Mutations of a helical minibinder against a glutaredoxin domain

The target is a glutaredoxin domain-containing protein, and the sequence used here may represent only one domain of it: MNIDLQGNVLIRHQSIPDCQKCEESKKILDQNKIKYTIINADKKFFGSLMKITKSTQVPQIIINGEFIGDYDQLVKYFNKENDENS

Its site combines a lysine-rich helix with a strand and neighbouring loops, placing nonpolar side chains close to positive charges. The starting minibinder has 74 residues: GNEDFAFFMLEEFMADLAEEKSGDPEKAREVIESLRRARRKGELKKVVEEIFEELGIEDEDDLELHLMLVDAVQ

Computed backbone of the complex, before any changes:
């Protein structure tokens, strides 16, 4: 399966209808004015994704075409940018 | 949470493999039951490796994926 994850993407799994970390991640993206799309992945897509990212977490988050991690890494990603403000 | 999701994925992948290799849906059920017992005993890695060997699966990338799921469960 050829995965094209350009831009800003939040990937969740369709077998998890009540994903609290997905909702918290959306809030962080919204707070930082990031426009993103959501992929509601099936088993096959998410399996291929895990082989690429080496992560089993949900959600998996892409910023500007780069895999940055799950919710915990997203929090750190934007805290790191805040620390670099001048 | 993520532990339960990881085990769900492990169950689904292992059941699919067992049925594909054996042609027997009962084998898939046996694998799921074995995984559930192994999870309770903390022997999940050992049992996953044993099932891969029993089924004759030589794909190292596939084994790596399943062991990533095992680590996420434990």
């Amino acid at each position: 399966m050829n995965i094209d994850l350009q831009g800003n993407v939040l990937i969740r799994h369709q077998s998890i209808p009540d994903c609290q970390k997905c909702e918290e991640s959306k809030k962080i993206l919204d707070q930082n004015k990031i426009k993103y799309t959501i992929i509601n992945a099936d088993k096959k897509f998410f399996g291929s994704l895990m082989k690429i990212t080496k992560s089993t977490q949900v959600p998996q988050i892409i910023i500007n075409g780069e895999f940055i991690g799950d919710y915990d890494q997203l929090v750190k990603y934007f805290n790191k940018e805040n620390d670099e403000n001048s | 949470g993520n532990e339960d999701f990881a085990f769900f994925m492990l169950e689904e992948f292992m059941a699919d493999l067992a049925e594909e290799k054996s042609g027997d849906p009962e084998k898939a059920r046996e694998v799921i039951e074995s995984l559930r017992r192994a999870r309770r005993k903390g022997e999940l890695k050992k049992v996953v490796e044993e099932i891969f060997e029993e089924l004759g699966i030589e794909d190292e990338d596939d084994l790596e994926l399943h062991l990533m799921l095992v680590d996420a469960v434990q």

Helix 1 of the binder meets target His13, Ser15, Ile16, Lys43, Met50, Gln57 and Val58, while helix 4 meets target Met50, Lys51, Lys54 and Thr56. All structures and changes in binding are computational predictions, not experimental observations. Each round mutates the parent sequence, the best binder design up to that point, and is judged against it.

The first round introduces p.Met68Phe in helix 4, where the methionine rests on target Lys54 and Thr56. The mutation is predicted to be deleterious and is dropped. The variant has no reliable modelled placement, but a rigid ring may fit this target loop less well than a flexible chain.

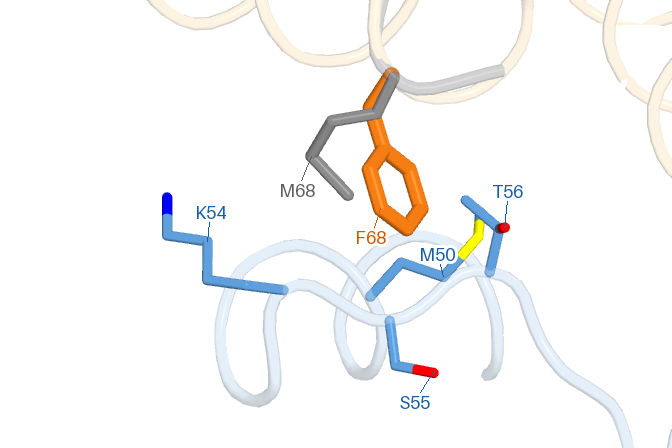
Binder p.Met68Phe, overlaid on the parent's pose, with the old side chain gray, the new one orange and target Met50, Lys54, Ser55 and Thr56 blue. Throughout, dashed lines are the polar contacts of just the one model drawn; the text follows the consensus of the predictions, so the two can differ.

In round two, p.Leu65Ser replaces a helix 4 leucine lying against target Met50 and Lys51. Predicted binding is weaker, so the leucine stays. The complex cannot be modelled with confidence. With its present neighbours, the leucine may provide nonpolar cover for target Met50 that a small polar residue cannot.

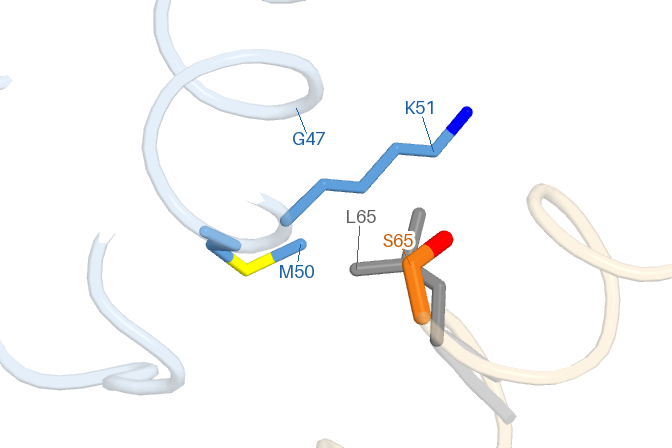
Binder p.Leu65Ser beside target Gly47, Met50 and Lys51.

Round three tests p.Asn2Leu at the start of helix 1, where the asparagine hydrogen bonds to target Gln57. By the model, this variant is less likely to bind, and it is set aside. Its position is uncertain, although the inability of a leucine side chain to form that bond is a plausible cause.

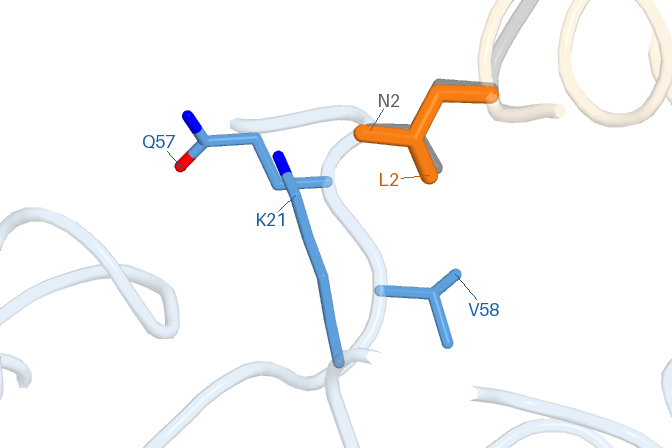
Binder p.Asn2Leu with target Lys21, Gln57 and Val58.

Round four applies p.Glu64Gln to a helix 4 glutamate that forms a salt bridge with target Lys54. The change is computed to be unfavorable and is not kept. No dependable structure emerges. Because glutamine is similar in size, the loss of charge is the likelier explanation in this background.

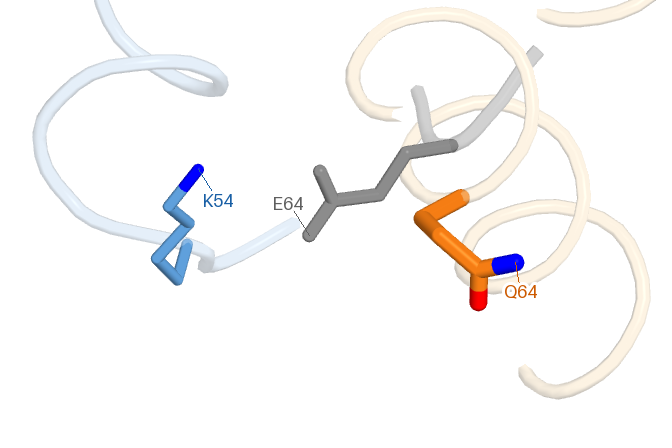
Binder p.Glu64Gln and target Lys54.

In round five, p.Phe5Gln removes a helix 1 ring that contacts target His13, Ile16 and Val58. Predicted binding is stronger, and the variant becomes the parent sequence. Gln5 touches only target Ile16, but binder Phe8 now reaches Ile16 as well, and binder Met9 gains target Met50 and Val58. Binder Leu69 loses Met50. Removing the bulky ring may let its neighbours settle more closely against the target.

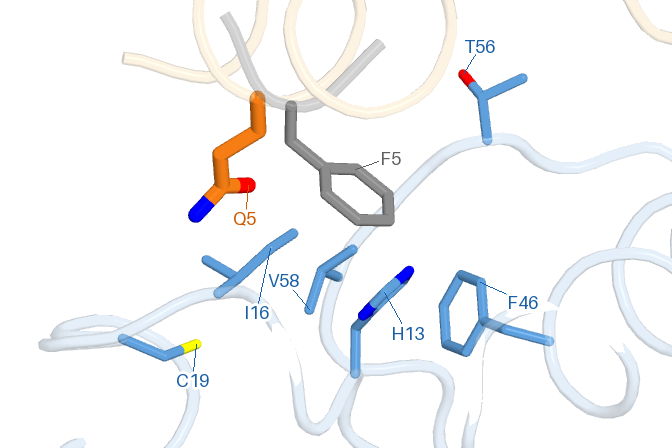
Binder p.Phe5Gln among target His13, Ile16, Phe46 and Val58.

Round six makes p.Phe13Trp in helix 1, enlarging a ring that lies across target Lys43, Gly47 and Met50. The modelled interface deteriorates, leaving the parent sequence unchanged. Trp13 keeps Gly47 and Met50 but loses Lys43, and the salt bridge from binder Glu64 to target Lys54 disappears. In these surroundings, the larger ring may shift how the binder sits.

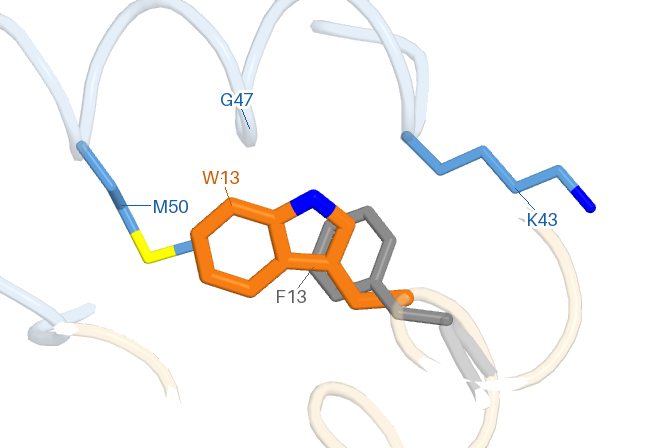
Binder p.Phe13Trp against target Lys43, Gly47 and Met50.

Round seven combines p.Phe8Ser, p.Met9Ser and p.Glu12Ser in helix 1. Phe8 touches target Ser15 and Ile16, and Met9 nestles among target His13, Ile16, Phe46, Met50 and Val58. Glu12 hydrogen bonds to target His13 and Ser15 and leans on Lys43. The combination is predicted to be strongly deleterious and is discarded. The model finds no convincing arrangement, probably because serines are too short to replace so much packing, though no single mutation can be blamed.

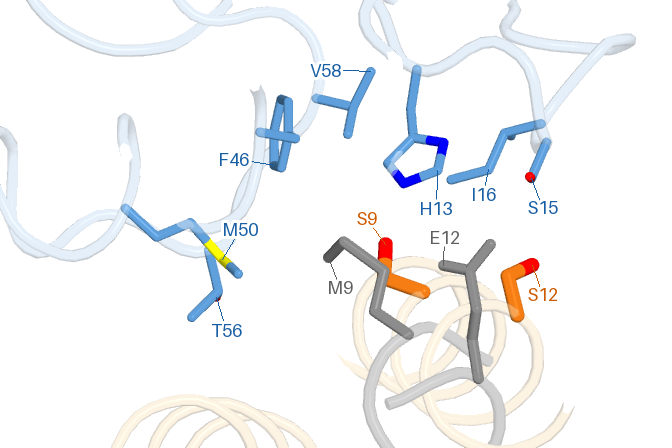
Binder p.Met9Ser and p.Glu12Ser with target His13, Ser15, Ile16, Phe46, Met50 and Val58.

In round eight, p.Asp16Glu lengthens a helix 1 side chain that lies against target Lys43 and pairs with its charge. This is computed to be unfavorable, and aspartate is retained. Glu16 preserves both interactions, while binder Met9 loses target Met50. The local contacts do not explain the result.

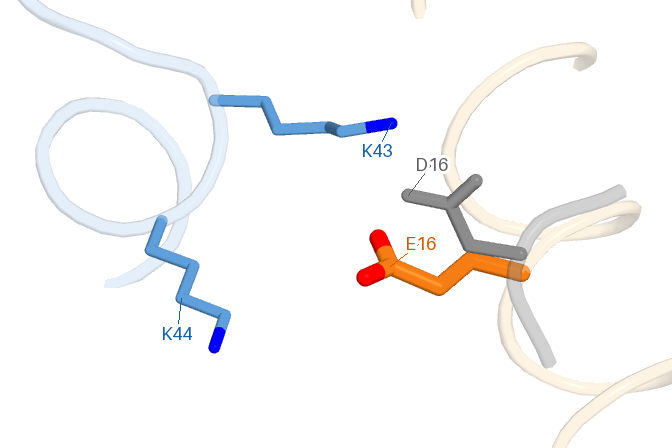
Binder p.Asp16Glu near target Lys43 and Lys44.

Round nine brings together p.Glu12Asp, p.Phe13Trp and p.Leu69Tyr. Beforehand, Glu12 engages target His13, Ser15 and Lys43, Phe13 covers target Lys43, Gly47 and Met50, and Leu69 in helix 4 touches only target Thr56. The modelled interface improves greatly, and all three mutations enter the parent sequence. Asp12 gives up the hydrogen bond to His13, keeps its other contacts and adds a salt bridge to Lys43. Trp13 rests on Lys43 alone, while Tyr69 spans Met50 and Thr56.

Elsewhere, binder Asp61 replaces Asp62 as the ionic partner of target Lys51, and binder Met68 gains target Ser55. Binder Phe8 and Met9 lose target Ile16 and Met50, respectively. The new charge pair and the tyrosine's reach may both help, but neither is tested alone. Since p.Phe13Trp by itself weakens predicted binding, its cost appears to be removed or outweighed here.

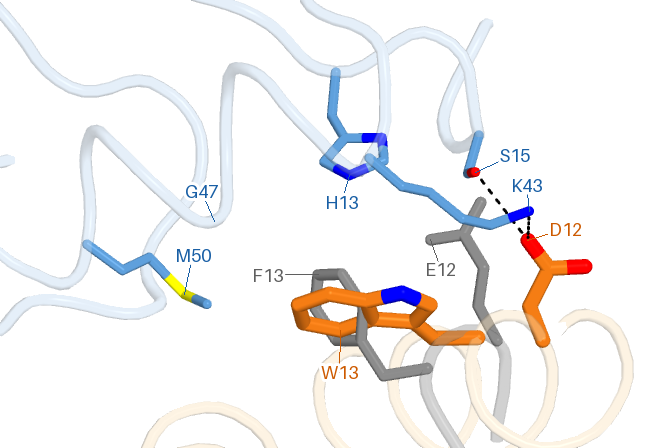
Binder p.Glu12Asp and p.Phe13Trp with target His13, Ser15, Lys43, Gly47 and Met50.

Round ten introduces p.Met68Thr, at a methionine that now contacts target Met50, Lys54, Ser55 and Thr56. By the model, the variant is far less likely to bind, and it is rejected. Its contacts cannot be assigned reliably. Short, branched threonine probably lacks the necessary reach, and it is also less suited to a helix.

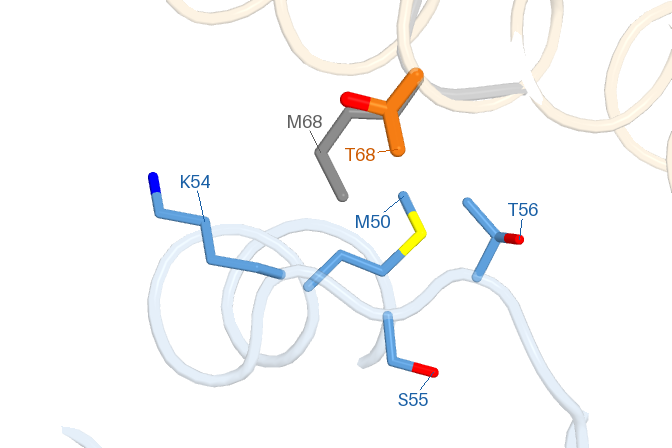
Binder p.Met68Thr, overlaid on the parent's pose, with target Met50, Lys54, Ser55 and Thr56.

In round eleven, p.Tyr69Ser takes away the ring lying on target Met50 and Thr56. Predicted binding is much weaker, so tyrosine remains. No trustworthy complex is obtained. Serine also carries a hydroxyl, which suggests that the ring's surface or length is what matters.

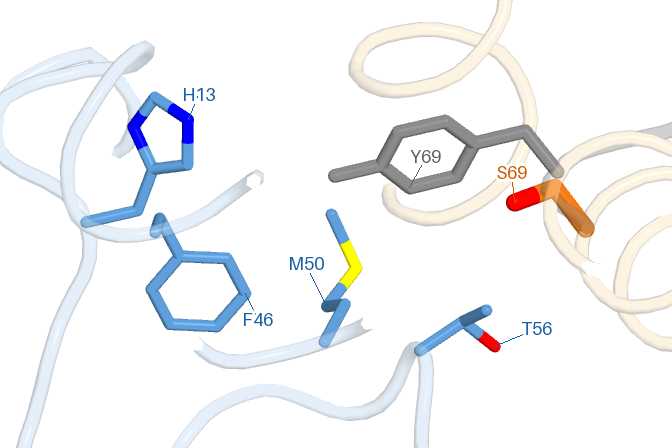
Binder p.Tyr69Ser with target His13, Phe46, Met50 and Thr56.

Round twelve tests p.Met68Trp, where methionine bridges target Met50 and the loop from Lys54 to Thr56. The mutation is computed to be highly unfavorable and is dropped. Trp68 touches only Lys54, suggesting that the broad indole cannot occupy the space that methionine fills.

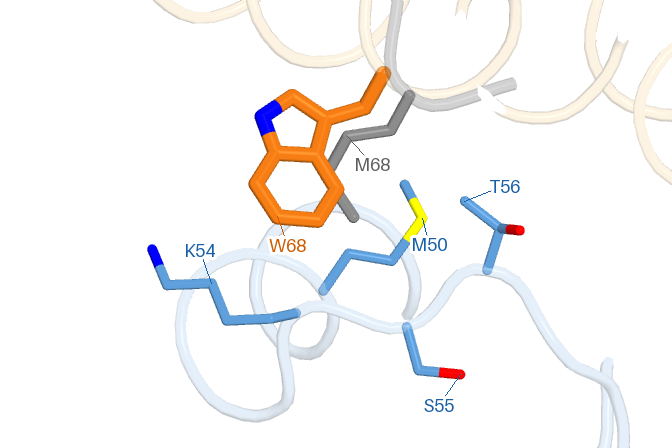
Binder p.Met68Trp beside target Met50, Lys54, Ser55 and Thr56.

Round thirteen makes p.Met68Gln, replacing that same link between target Met50 and the loop. The modelled interface deteriorates sharply, and methionine is kept. The variant cannot be placed with confidence. Glutamine has comparable length and flexibility, so the position appears to need nonpolar character as well as shape.

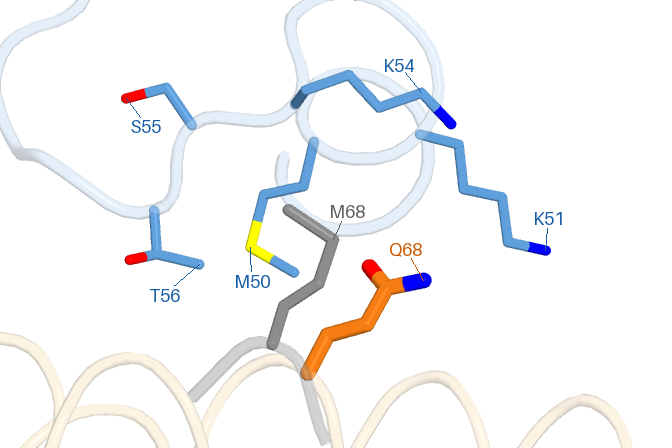
Binder p.Met68Gln with target Met50, Lys51, Lys54, Ser55 and Thr56.

In round fourteen, p.Leu65Ser replaces the leucine contacting target Gly47, Met50 and Lys51. It is predicted to be beneficial and joins the parent sequence. Ser65 sits against Gly47 and hydrogen bonds to its backbone, which glycine leaves accessible. Binder Trp13 also gains Gly47, binder Asp59 forms a salt bridge with target Lys44, and binder Asp61 adds a backbone hydrogen bond with target Lys51. Binder Met68 loses target Ser55. The reversal from round two may arise because Tyr69 now covers target Met50, freeing position 65 for a closer, polar contact, although other intervening mutations could contribute.

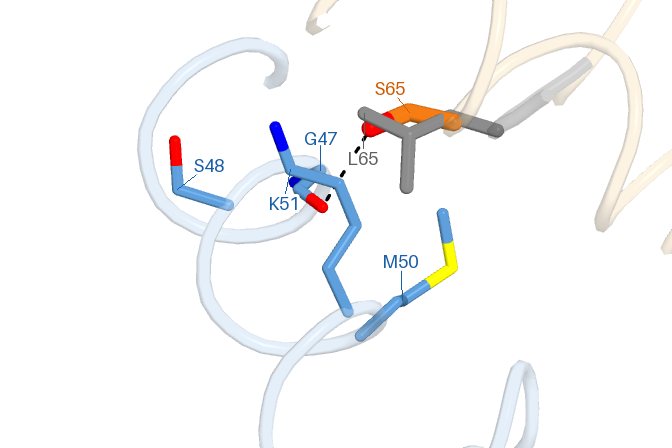
Binder p.Leu65Ser with target Gly47, Ser48, Met50 and Lys51.

Round fifteen applies p.Glu64Val to a glutamate that now lies against target Lys51. The mutation is predicted to be roughly neutral and is not adopted. Val64 keeps the same contact. Unlike in round four, the glutamate has no salt bridge to lose, which may make its charge dispensable.

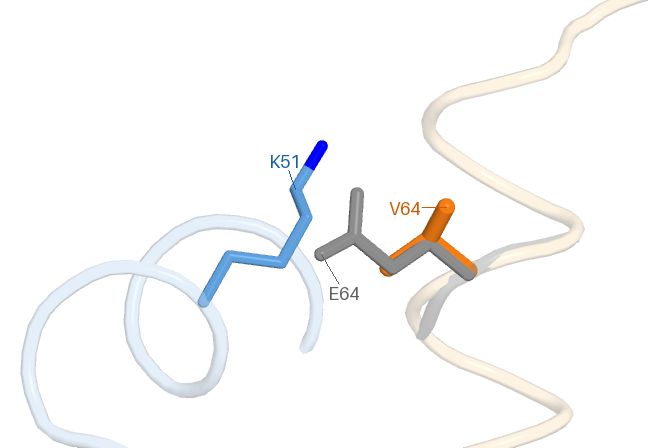
Binder p.Glu64Val and target Lys51.

Round sixteen introduces p.Tyr69Gly at the tyrosine spanning target Met50 and Thr56. Predicted binding is far weaker, and the parent sequence stands. The binder's placement is unresolved. Like serine, glycine presumably leaves this surface uncovered, and it may also loosen helix 4.

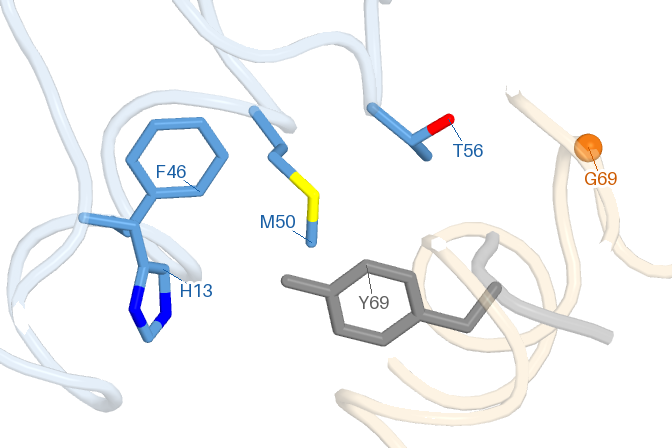
Binder p.Tyr69Gly, overlaid on the parent's pose, with target His13, Phe46, Met50 and Thr56.

The best design comes from round fourteen and carries p.Phe5Gln, p.Glu12Asp, p.Phe13Trp, p.Leu65Ser and p.Leu69Tyr. Its interface is modelled with confidence, and its predicted binding is much stronger than that of the starting design. Its sequence is: GNEDQAFFMLEDWMADLAEEKSGDPEKAREVIESLRRARRKGELKKVVEEIFEELGIEDEDDLESHLMYVDAVQ

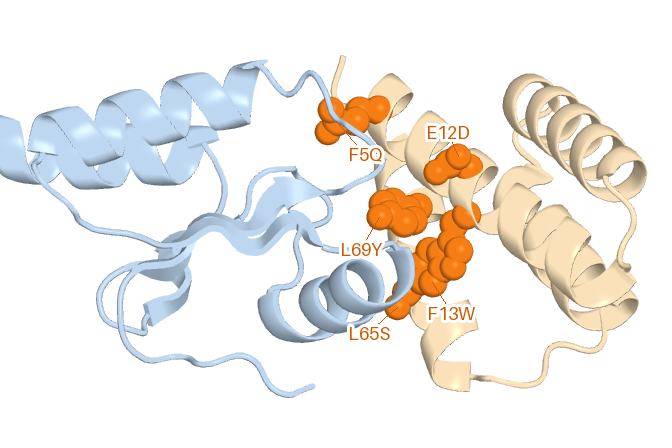
The final complex, with the target pale blue, the binder pale orange and side chains that differ from the start as orange spheres.

Against this target, the predictions favor a nonpolar centre bordered by acidic residues. Binder Met68 and Tyr69 cover target Met50 and Thr56, with a slender, flexible, nonpolar chain preferred at 68 and a large ring at 69. Binder Met9 fills the patch formed by target His13, Ile16, Phe46 and Val58, although it is tested only in combination. Around these, binder Asp12 and Asp16 pair with target Lys43, Asp59 and Asp62 with target Lys44, and Asp61 with target Lys51. The model also favors a hydrogen-bonding side chain at binder position 2, glutamine over phenylalanine at 5, and aspartate over glutamate at 16. Binder Trp13 and Ser65 fit against target Gly47, but are favored only in the company of other mutations. The predictions argue against aromatic or polar replacements at 68, very small residues at 69, and trimming positions 8, 9 and 12 together.